The starting design was a nanobody that sat against a helical face of a bacterial nucleotidyltransferase, touching it with all three CDR loops. Every structure and binding effect described here was computed, and none was measured.

Target sequence: MYKRDWRLFLMEILESINKIEKYTENIKSFEDFLLDSKTVDAVIRNLEIIGEAAGKIPEEIRNKANNIQWRQIIGLRNRLIHGYFAIDIAIVWEILQKDMPELKKNLLENFYSDIENLK

Starting nanobody: QVQLVESGGGLAKPGGSLRLSCVATGTISSINIMGWYRQAPGKDRELVAEIKSSGKKKYADSVKGRFTISRDDAKNAVYLQMSDLKSEDTAVYYCNIVLLVPSGDRVQLRRYWGQGTRVTVSS

Here is the predicted structure of the unmutated complex.
Amino acid sequence: MYKRDWRLFLMEILESINKIEKYTENIKSFEDFLLDSKTVDAVIRNLEIIGEAAGKIPEEIRNKANNIQWRQIIGLRNRLIHGYFAIDIAIVWEILQKDMPELKKNLLENFYSDIENLK
Amino acid sequence: QVQLVESGGGLAKPGGSLRLSCVATGTISSINIMGWYRQAPGKDRELVAEIKSSGKKKYADSVKGRFTISRDDAKNAVYLQMSDLKSEDTAVYYCNIVLLVPSGDRVQLRRYWGQGTRVTVSS
Repeated sequence: MYKRDWRLFLMEILESINKIEKYTENIKSFEDFLLDSKTVDAVIRNLEIIGEAAGKIPEEIRNKANNIQWRQIIGLRNRLIHGYFAIDIAIVWEILQKDMPELKKNLLENFYSDIENLK
Repeated sequence: QVQLVESGGGLAKPGGSLRLSCVATGTISSINIMGWYRQAPGKDRELVAEIKSSGKKKYADSVKGRFTISRDDAKNAVYLQMSDLKSEDTAVYYCNIVLLVPSGDRVQLRRYWGQGTRVTVSS
């Protein structure tokens, strides 16, 4: 496959972040999030997509952005499935409030020139 | 929907100073990259400076040590402090921002430009 494929996986991560942001834009609290099982399921699916896409980015590209915790992102699916449902949903909520915005910022800052004119 | 308004350009003497300002308005949640480009008559537009939301800065070699970029995220504003101005700094200065813009289920990274503010350095 061509050396430009990794940019498509990066865009997939950003698109899944955008979807999660849209799904949760009117959810103001963890309690509201926990009670909205349809949105919780959609968020979890997109977090899994993010982890899978991150794993497909070549290591040499990931090393350009060493301020991104790639191991934690790639292992995200296993982190979400591993615990019991109440604790897992609280972890999901923390990711949305803190880790996901930081990931979005760091991806854009490290790779904006690589993706600026992409399609 | 996104608009950039530059100000602060004008006439300066060699060795003088100017401060350019740019404010982004519209539906903007956050701006990761802000910057200044310039275009002198008969030349291509070139990067002058850019600043990331992390505070990291990048300058063209020709302006290092003389120009300082800064940003105010509360105002969605970016500034260029120009000192020790030279005649070769004469140009139209364009601010720009980089945004991730949704388009349906997809996203695109887009750069938005201001209309430009003229800086003239002459004796």

Residues are numbered sequentially along each chain, not by an antibody scheme. In CDR1, Asn32 lay against the target's Leu108 and hydrogen-bonded to the backbone of Lys105, while Ile33 rested on Glu109 and Tyr112. From CDR2, Lys52, Ser53 and Ser54 made hydrogen bonds to the target's Glu109, and Glu50 bonded to Tyr112.

CDR3 spanned two stretches of the target. Its Leu100 touched Leu14 and Leu108, Asp105 touched Lys19, Val107 lay over Leu14, Glu15 and Asn18, and Leu109 covered Tyr112, Ile115 and Glu116. The loop's Arg106 and Arg111 formed salt bridges with the target's Glu15 and Glu116, respectively. Each trial made one swap in the best design so far, the incumbent.

The first trial was V107L, in CDR3, and under this variant interaction with the target was predicted to be favoured. Leucine kept the valine's packing on the target's Leu14, Glu15 and Asn18, along with the backbone hydrogen bond to Glu15. Its longer reach may have filled that patch better, but the visible changes were elsewhere. The binder's Ile31 settled onto the target's Lys104, Lys105 and Leu108, while Asn32 left Leu108, Ser53 lost its side-chain bond to Glu109, and Asp105 left Lys19. V107L became the incumbent.

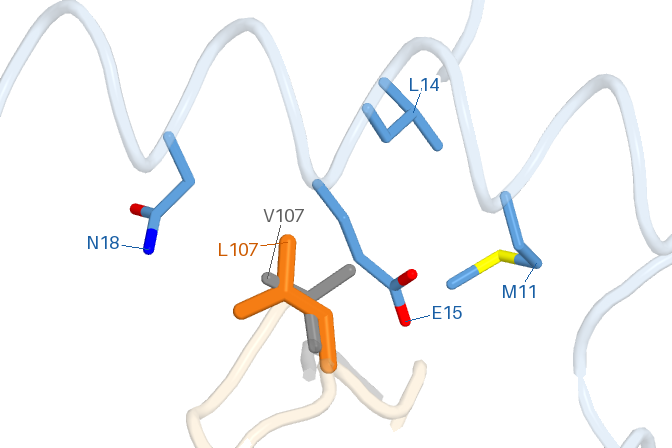
V107L beside the target's Leu14, Glu15 and Asn18, with the old side chain in gray, the new one in orange and target residues in blue. Only one of the repeated predictions is pictured each time, with dashes for its possible hydrogen bonds; the discussion ignores those that don't recur across predictions.

Next came I33N, in CDR1, which according to the structural model sharply decreased binding. Isoleucine had rested against the target's Tyr112, and with asparagine the nanobody could no longer be placed reliably. A polar amide is a poor substitute for hydrocarbon against an aromatic ring, which probably contributed. Ile33 stayed.

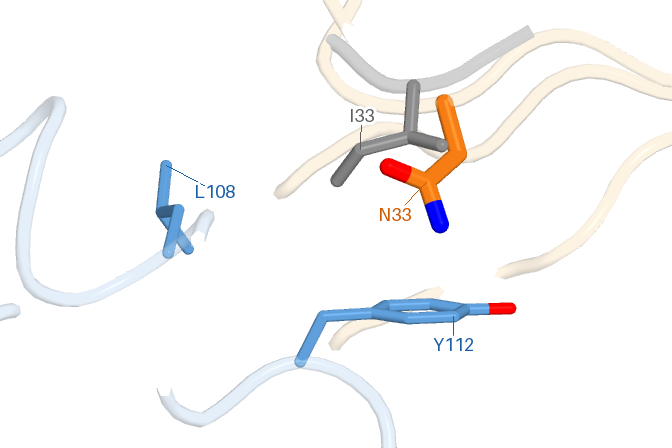
I33N with the target's Leu108 and Tyr112.

Should K52R be made in CDR2, the prediction ran, recognition of the target would deteriorate badly. Arginine preserved the lysine's packing on the target's Glu109 and the hydrogen bond to its backbone, and it added a contact with Tyr112. Those contacts did not explain the loss, although the broad guanidinium group may have been awkward to accommodate. Lysine was retained.

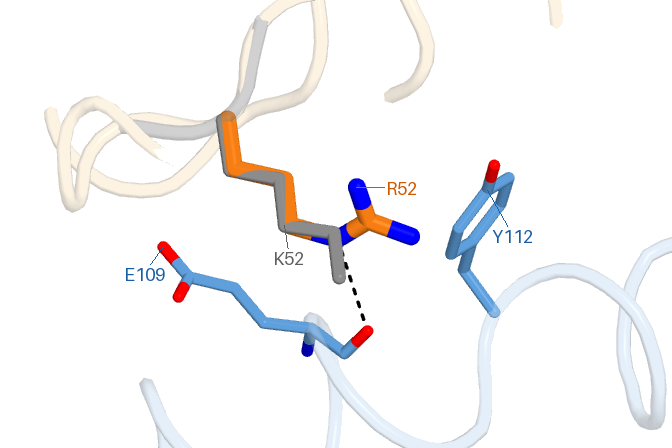
K52R with the target's Glu109 and Tyr112.

Under the R106N variant, in CDR3, interaction was expected to be strongly disfavoured. Arginine had lain along the target's Glu15 and paired with its charge, whereas the asparagine variant gave no trustworthy complex. A short, neutral side chain cannot form that salt bridge, and it might also have altered how the loop folded. The incumbent stood.

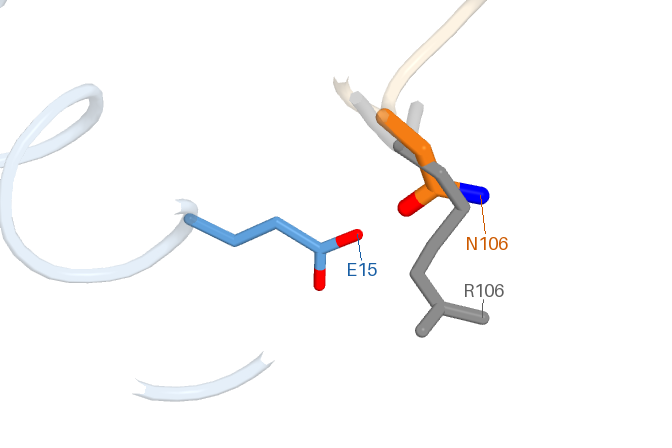
R106N with the target's Glu15.

According to the model, E50T in CDR2 decreased binding. Glutamate had both packed against the target's Tyr112 and hydrogen-bonded to it, but threonine only grazed that residue. Threonine can make hydrogen bonds too, so the likely problem was its shorter reach. Glu50 was kept.

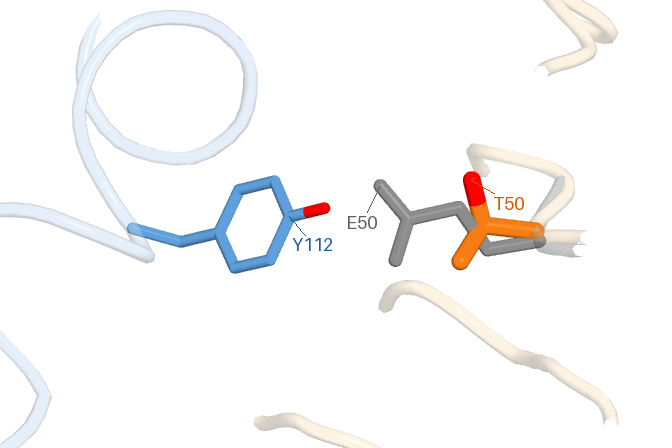
E50T with the target's Tyr112.

With L107R, back in CDR3, recognition was predicted to deteriorate severely. Leucine had covered the target's Leu14, Glu15 and Asn18, and the arginine variant found no dependable way to sit on the target. The neighbouring acid might have seemed a good partner for arginine, but the cost of putting a charge against Leu14 plausibly outweighed any attraction. Leucine remained.

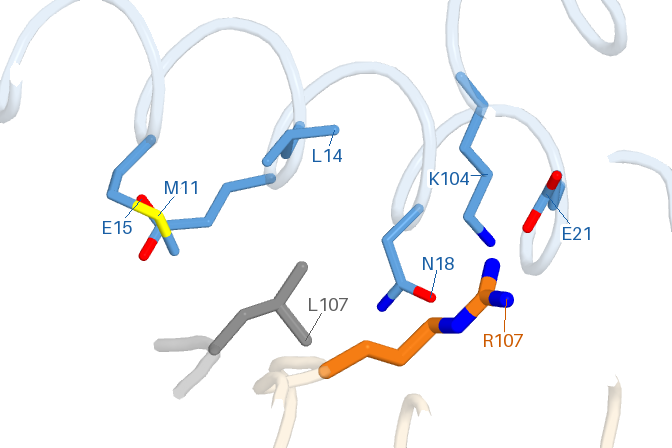
L107R laid onto the earlier design's pose, with the target's Leu14, Glu15, Asn18 and Glu21.

Under I31F, in CDR1, the computed interaction was disfavoured. Isoleucine had touched the target's Lys104, Lys105 and Leu108, whereas phenylalanine left both lysines and lay on Leu108 and Tyr112. Meanwhile the binder's Glu50 lost its packing on Tyr112, and Ser53 and Ser54 lost their backbone hydrogen bonds to Glu109. The ring seemed to have won its new contact at the expense of CDR2, and the swap was dropped.

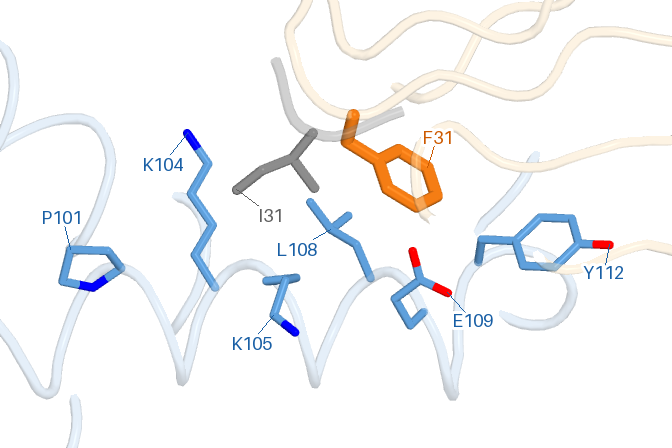
I31F with the target's Lys104, Lys105, Leu108 and Tyr112.

The structural model had R111Q, in CDR3, greatly decreasing binding. Arginine had packed on the target's Glu116 and formed a salt bridge with it, and with glutamine the placement of the nanobody became uncertain. Glutamine is polar and fairly long but neutral, so the missing charge was the natural suspect. Arg111 stayed.

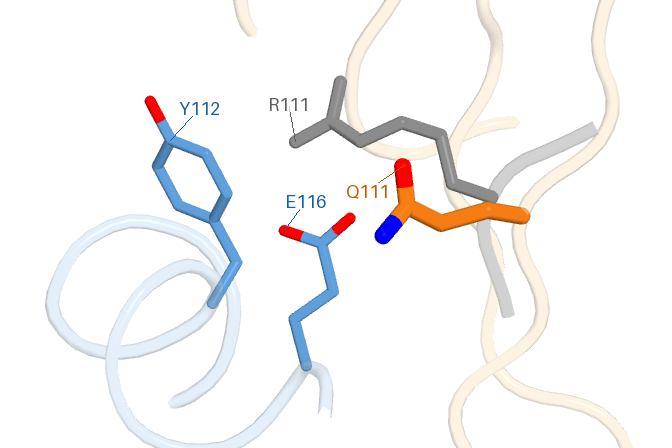
R111Q laid onto the earlier design's pose, with the target's Tyr112 and Glu116.

Should S54T be made in CDR2, recognition was expected to fall steeply. Serine had held the target's Glu109 through both its backbone and its hydroxyl, and the threonine variant yielded no convincing arrangement. Since threonine keeps the hydroxyl, its extra methyl group may have crowded the site or turned the side chain away from the acid. The swap was rejected.

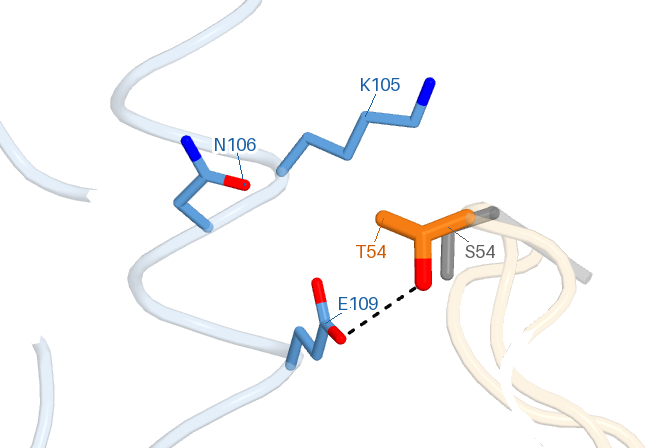
S54T with the target's Lys105, Asn106 and Glu109.

Under the L107H variant, interaction was predicted to be heavily disfavoured. The leucine's contacts with the target's Leu14, Glu15 and Asn18 gave way to a complex that could not be modelled with assurance. Histidine is flat, rigid and polar, and together with the arginine result this suggested that this CDR3 position needed a nonpolar chain. Leu107 was kept.

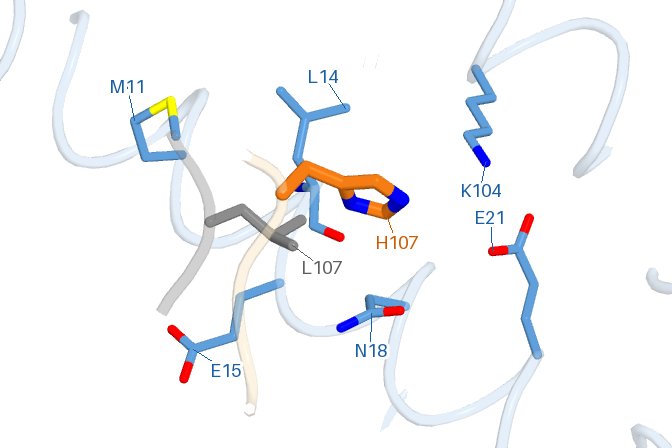
L107H with the target's Leu14, Glu15 and Asn18.

According to the model, I33F in CDR1 decreased binding by a wide margin. In place of the isoleucine's contact with the target's Tyr112, there was no reliable binding geometry to inspect. Phenylalanine is amply hydrophobic, so that property alone was not enough. With asparagine also having fared badly, isoleucine's compact, branched shape probably mattered as well, and it was retained.

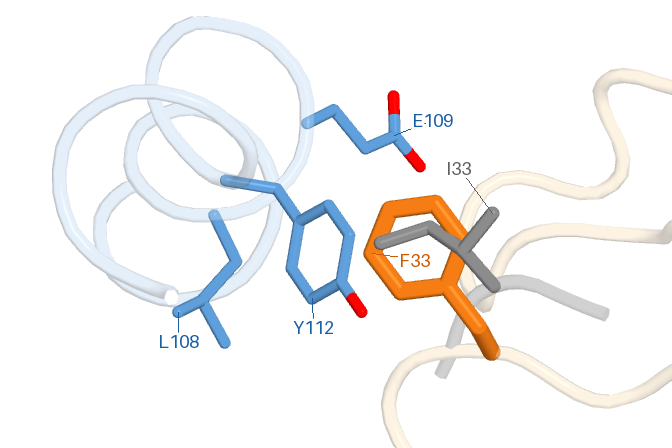
I33F with the target's Leu108, Glu109 and Tyr112.

With S54N, in CDR2, predicted recognition deteriorated sharply. Serine's hydrogen bonds to the target's Glu109 had been well defined, but the asparagine variant left the docking in doubt. Both asparagine and threonine can donate a hydrogen bond and both are larger than serine, which pointed to a shortage of room. Ser54 stayed.

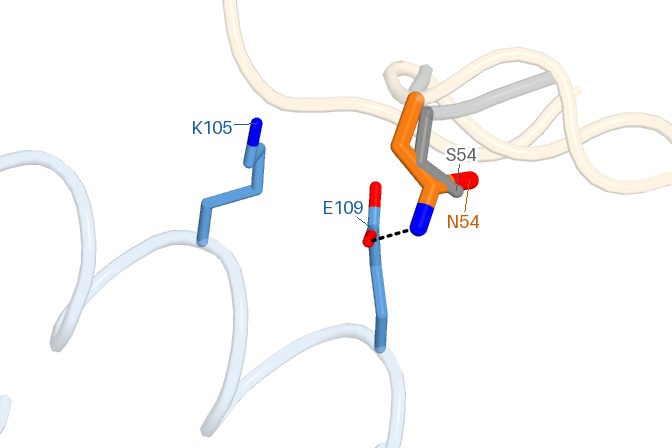
S54N with the target's Lys105 and Glu109.

Under L107M, in CDR3, interaction was computed to be favoured. Methionine kept the leucine's packing on the target's Leu14 and Asn18 but gave up both the packing and the backbone bond at Glu15. The binder's Gly104 gained a backbone hydrogen bond to Asn18, Leu100 reached Lys104, and Ser53 recovered its side-chain bond to Glu109. A flexible, nonpolar chain may have let the loop settle more comfortably.

The binder's Arg106 also lost its packing and salt bridge with Glu15. That pairing was evidently dispensable in this arrangement, so it may not have been the whole explanation for R106N. L107M became the incumbent.

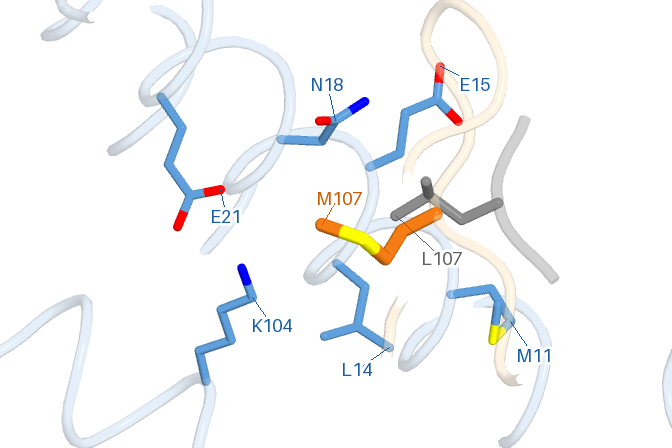
L107M with the target's Leu14, Glu15 and Asn18.

According to the structural model, I31D in CDR1 increased binding. In the incumbent, isoleucine touched the target's Lys104 and Lys105. Aspartate touched only Lys105, and the binder's Ser53 again lost its side-chain bond to Glu109. The contacts alone did not account for the gain, and no salt bridge appeared at this position. A small acid may simply have suited the positively charged neighbourhood better than isoleucine or the bulky phenylalanine had. I31D was carried forward alongside Met107.

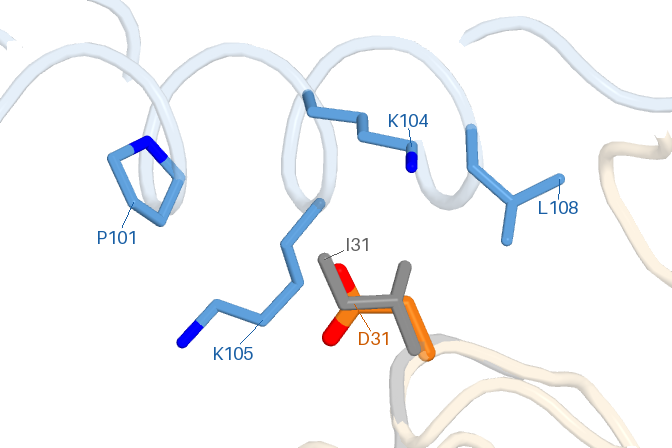
I31D with the target's Lys104, Lys105 and Leu108.

Should L100M be made in CDR3, recognition was predicted to deteriorate greatly. Leucine had touched the target's Leu14, Lys104 and Leu108, and methionine kept both leucines while trading Lys104 for Met11. The binder's Gly104 and Asp105 lost their backbone hydrogen bonds to Asn18, and Met107 slipped off Leu14 and returned to Glu15. The branched leucine had apparently helped hold the loop in place against Asn18, and it stayed.

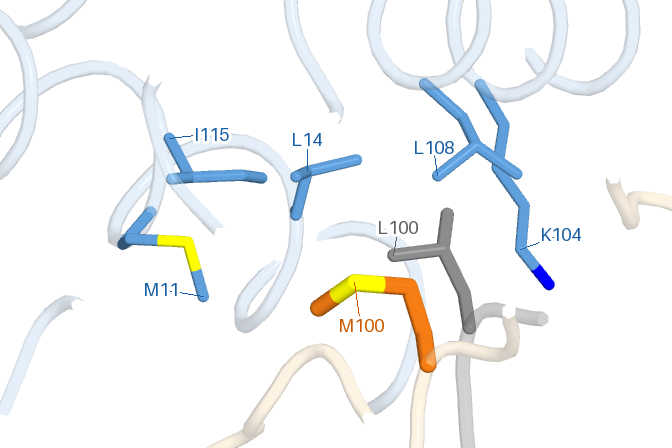
L100M with the target's Met11, Leu14, Lys104 and Leu108.

R111Q was then tried on the incumbent carrying Asp31 and Met107, and interaction was again expected to be strongly disfavoured. This time the contacts could be read: the salt bridge to the target's Glu116 became a hydrogen bond. The binder's Glu50 also lost its packing on Tyr112, and Leu100 lost Lys104. A neutral hydrogen bond seemed unable to replace the charge pair, so Arg111 was kept.

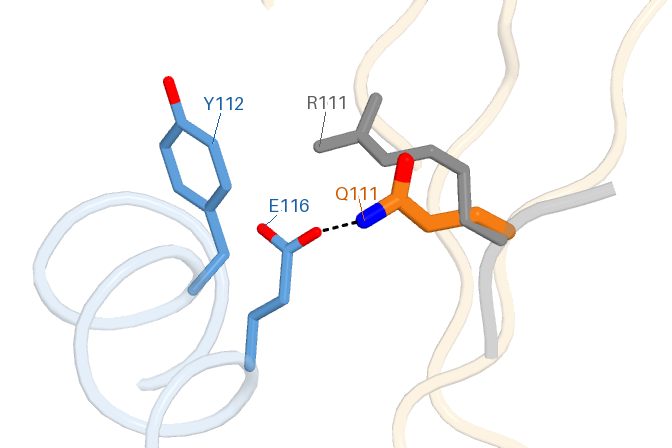
R111Q with the target's Tyr112 and Glu116.

The best design overall carried I31D/V107M, having reached methionine by way of leucine. It was predicted to bind far better than the start, with a confidently modelled interface.

Final nanobody: QVQLVESGGGLAKPGGSLRLSCVATGTISSDNIMGWYRQAPGKDRELVAEIKSSGKKKYADSVKGRFTISRDDAKNAVYLQMSDLKSEDTAVYYCNIVLLVPSGDRMQLRRYWGQGTRVTVSS

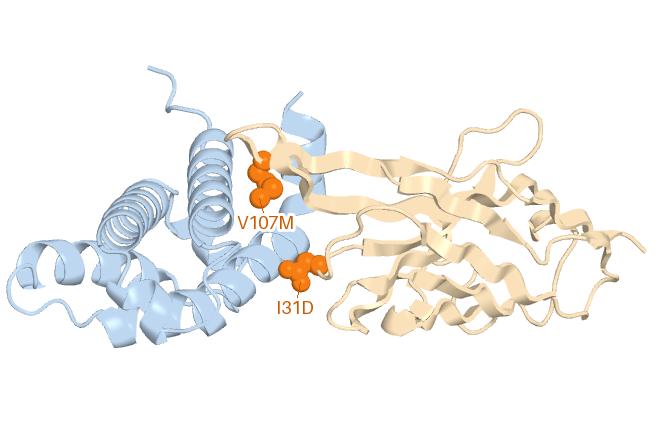
The whole final complex, with the target in pale blue, the binder in pale orange and the side chains of I31D/V107M as orange spheres.

Against this target, the predictions favoured nonpolar, aliphatic side chains over the hydrophobic parts of the helices. That meant the binder's Ile33 on Tyr112, Leu100 across Leu14 and Leu108, and methionine, or else leucine, at 107 over Leu14 and Asn18. The binder's Leu109 still covered Tyr112, Ile115 and Glu116, though it was never varied.

Around those contacts, the predictions favoured polar groups of the right size and charge: Glu50 reaching the target's Tyr112, Lys52 and a small Ser54 at Glu109, Arg111 paired with Glu116, and an aspartate at 31 beside Lys105. In the final model, the backbone of binder residues 104 to 106 hydrogen-bonded to the target's Asn18, and Asp105 paired with Lys22 despite lying near the like-charged Glu15. Arginine was preferred to asparagine at 106, although its salt bridge did not persist.

The changes to avoid, by these predictions, were aromatic bulk at 31 or 33, polar or charged groups at 33 or 107, a shorter side chain at 50, a larger one at 54, and loss of the charge at 111. Even the conservative-looking K52R and L100M carried large predicted costs.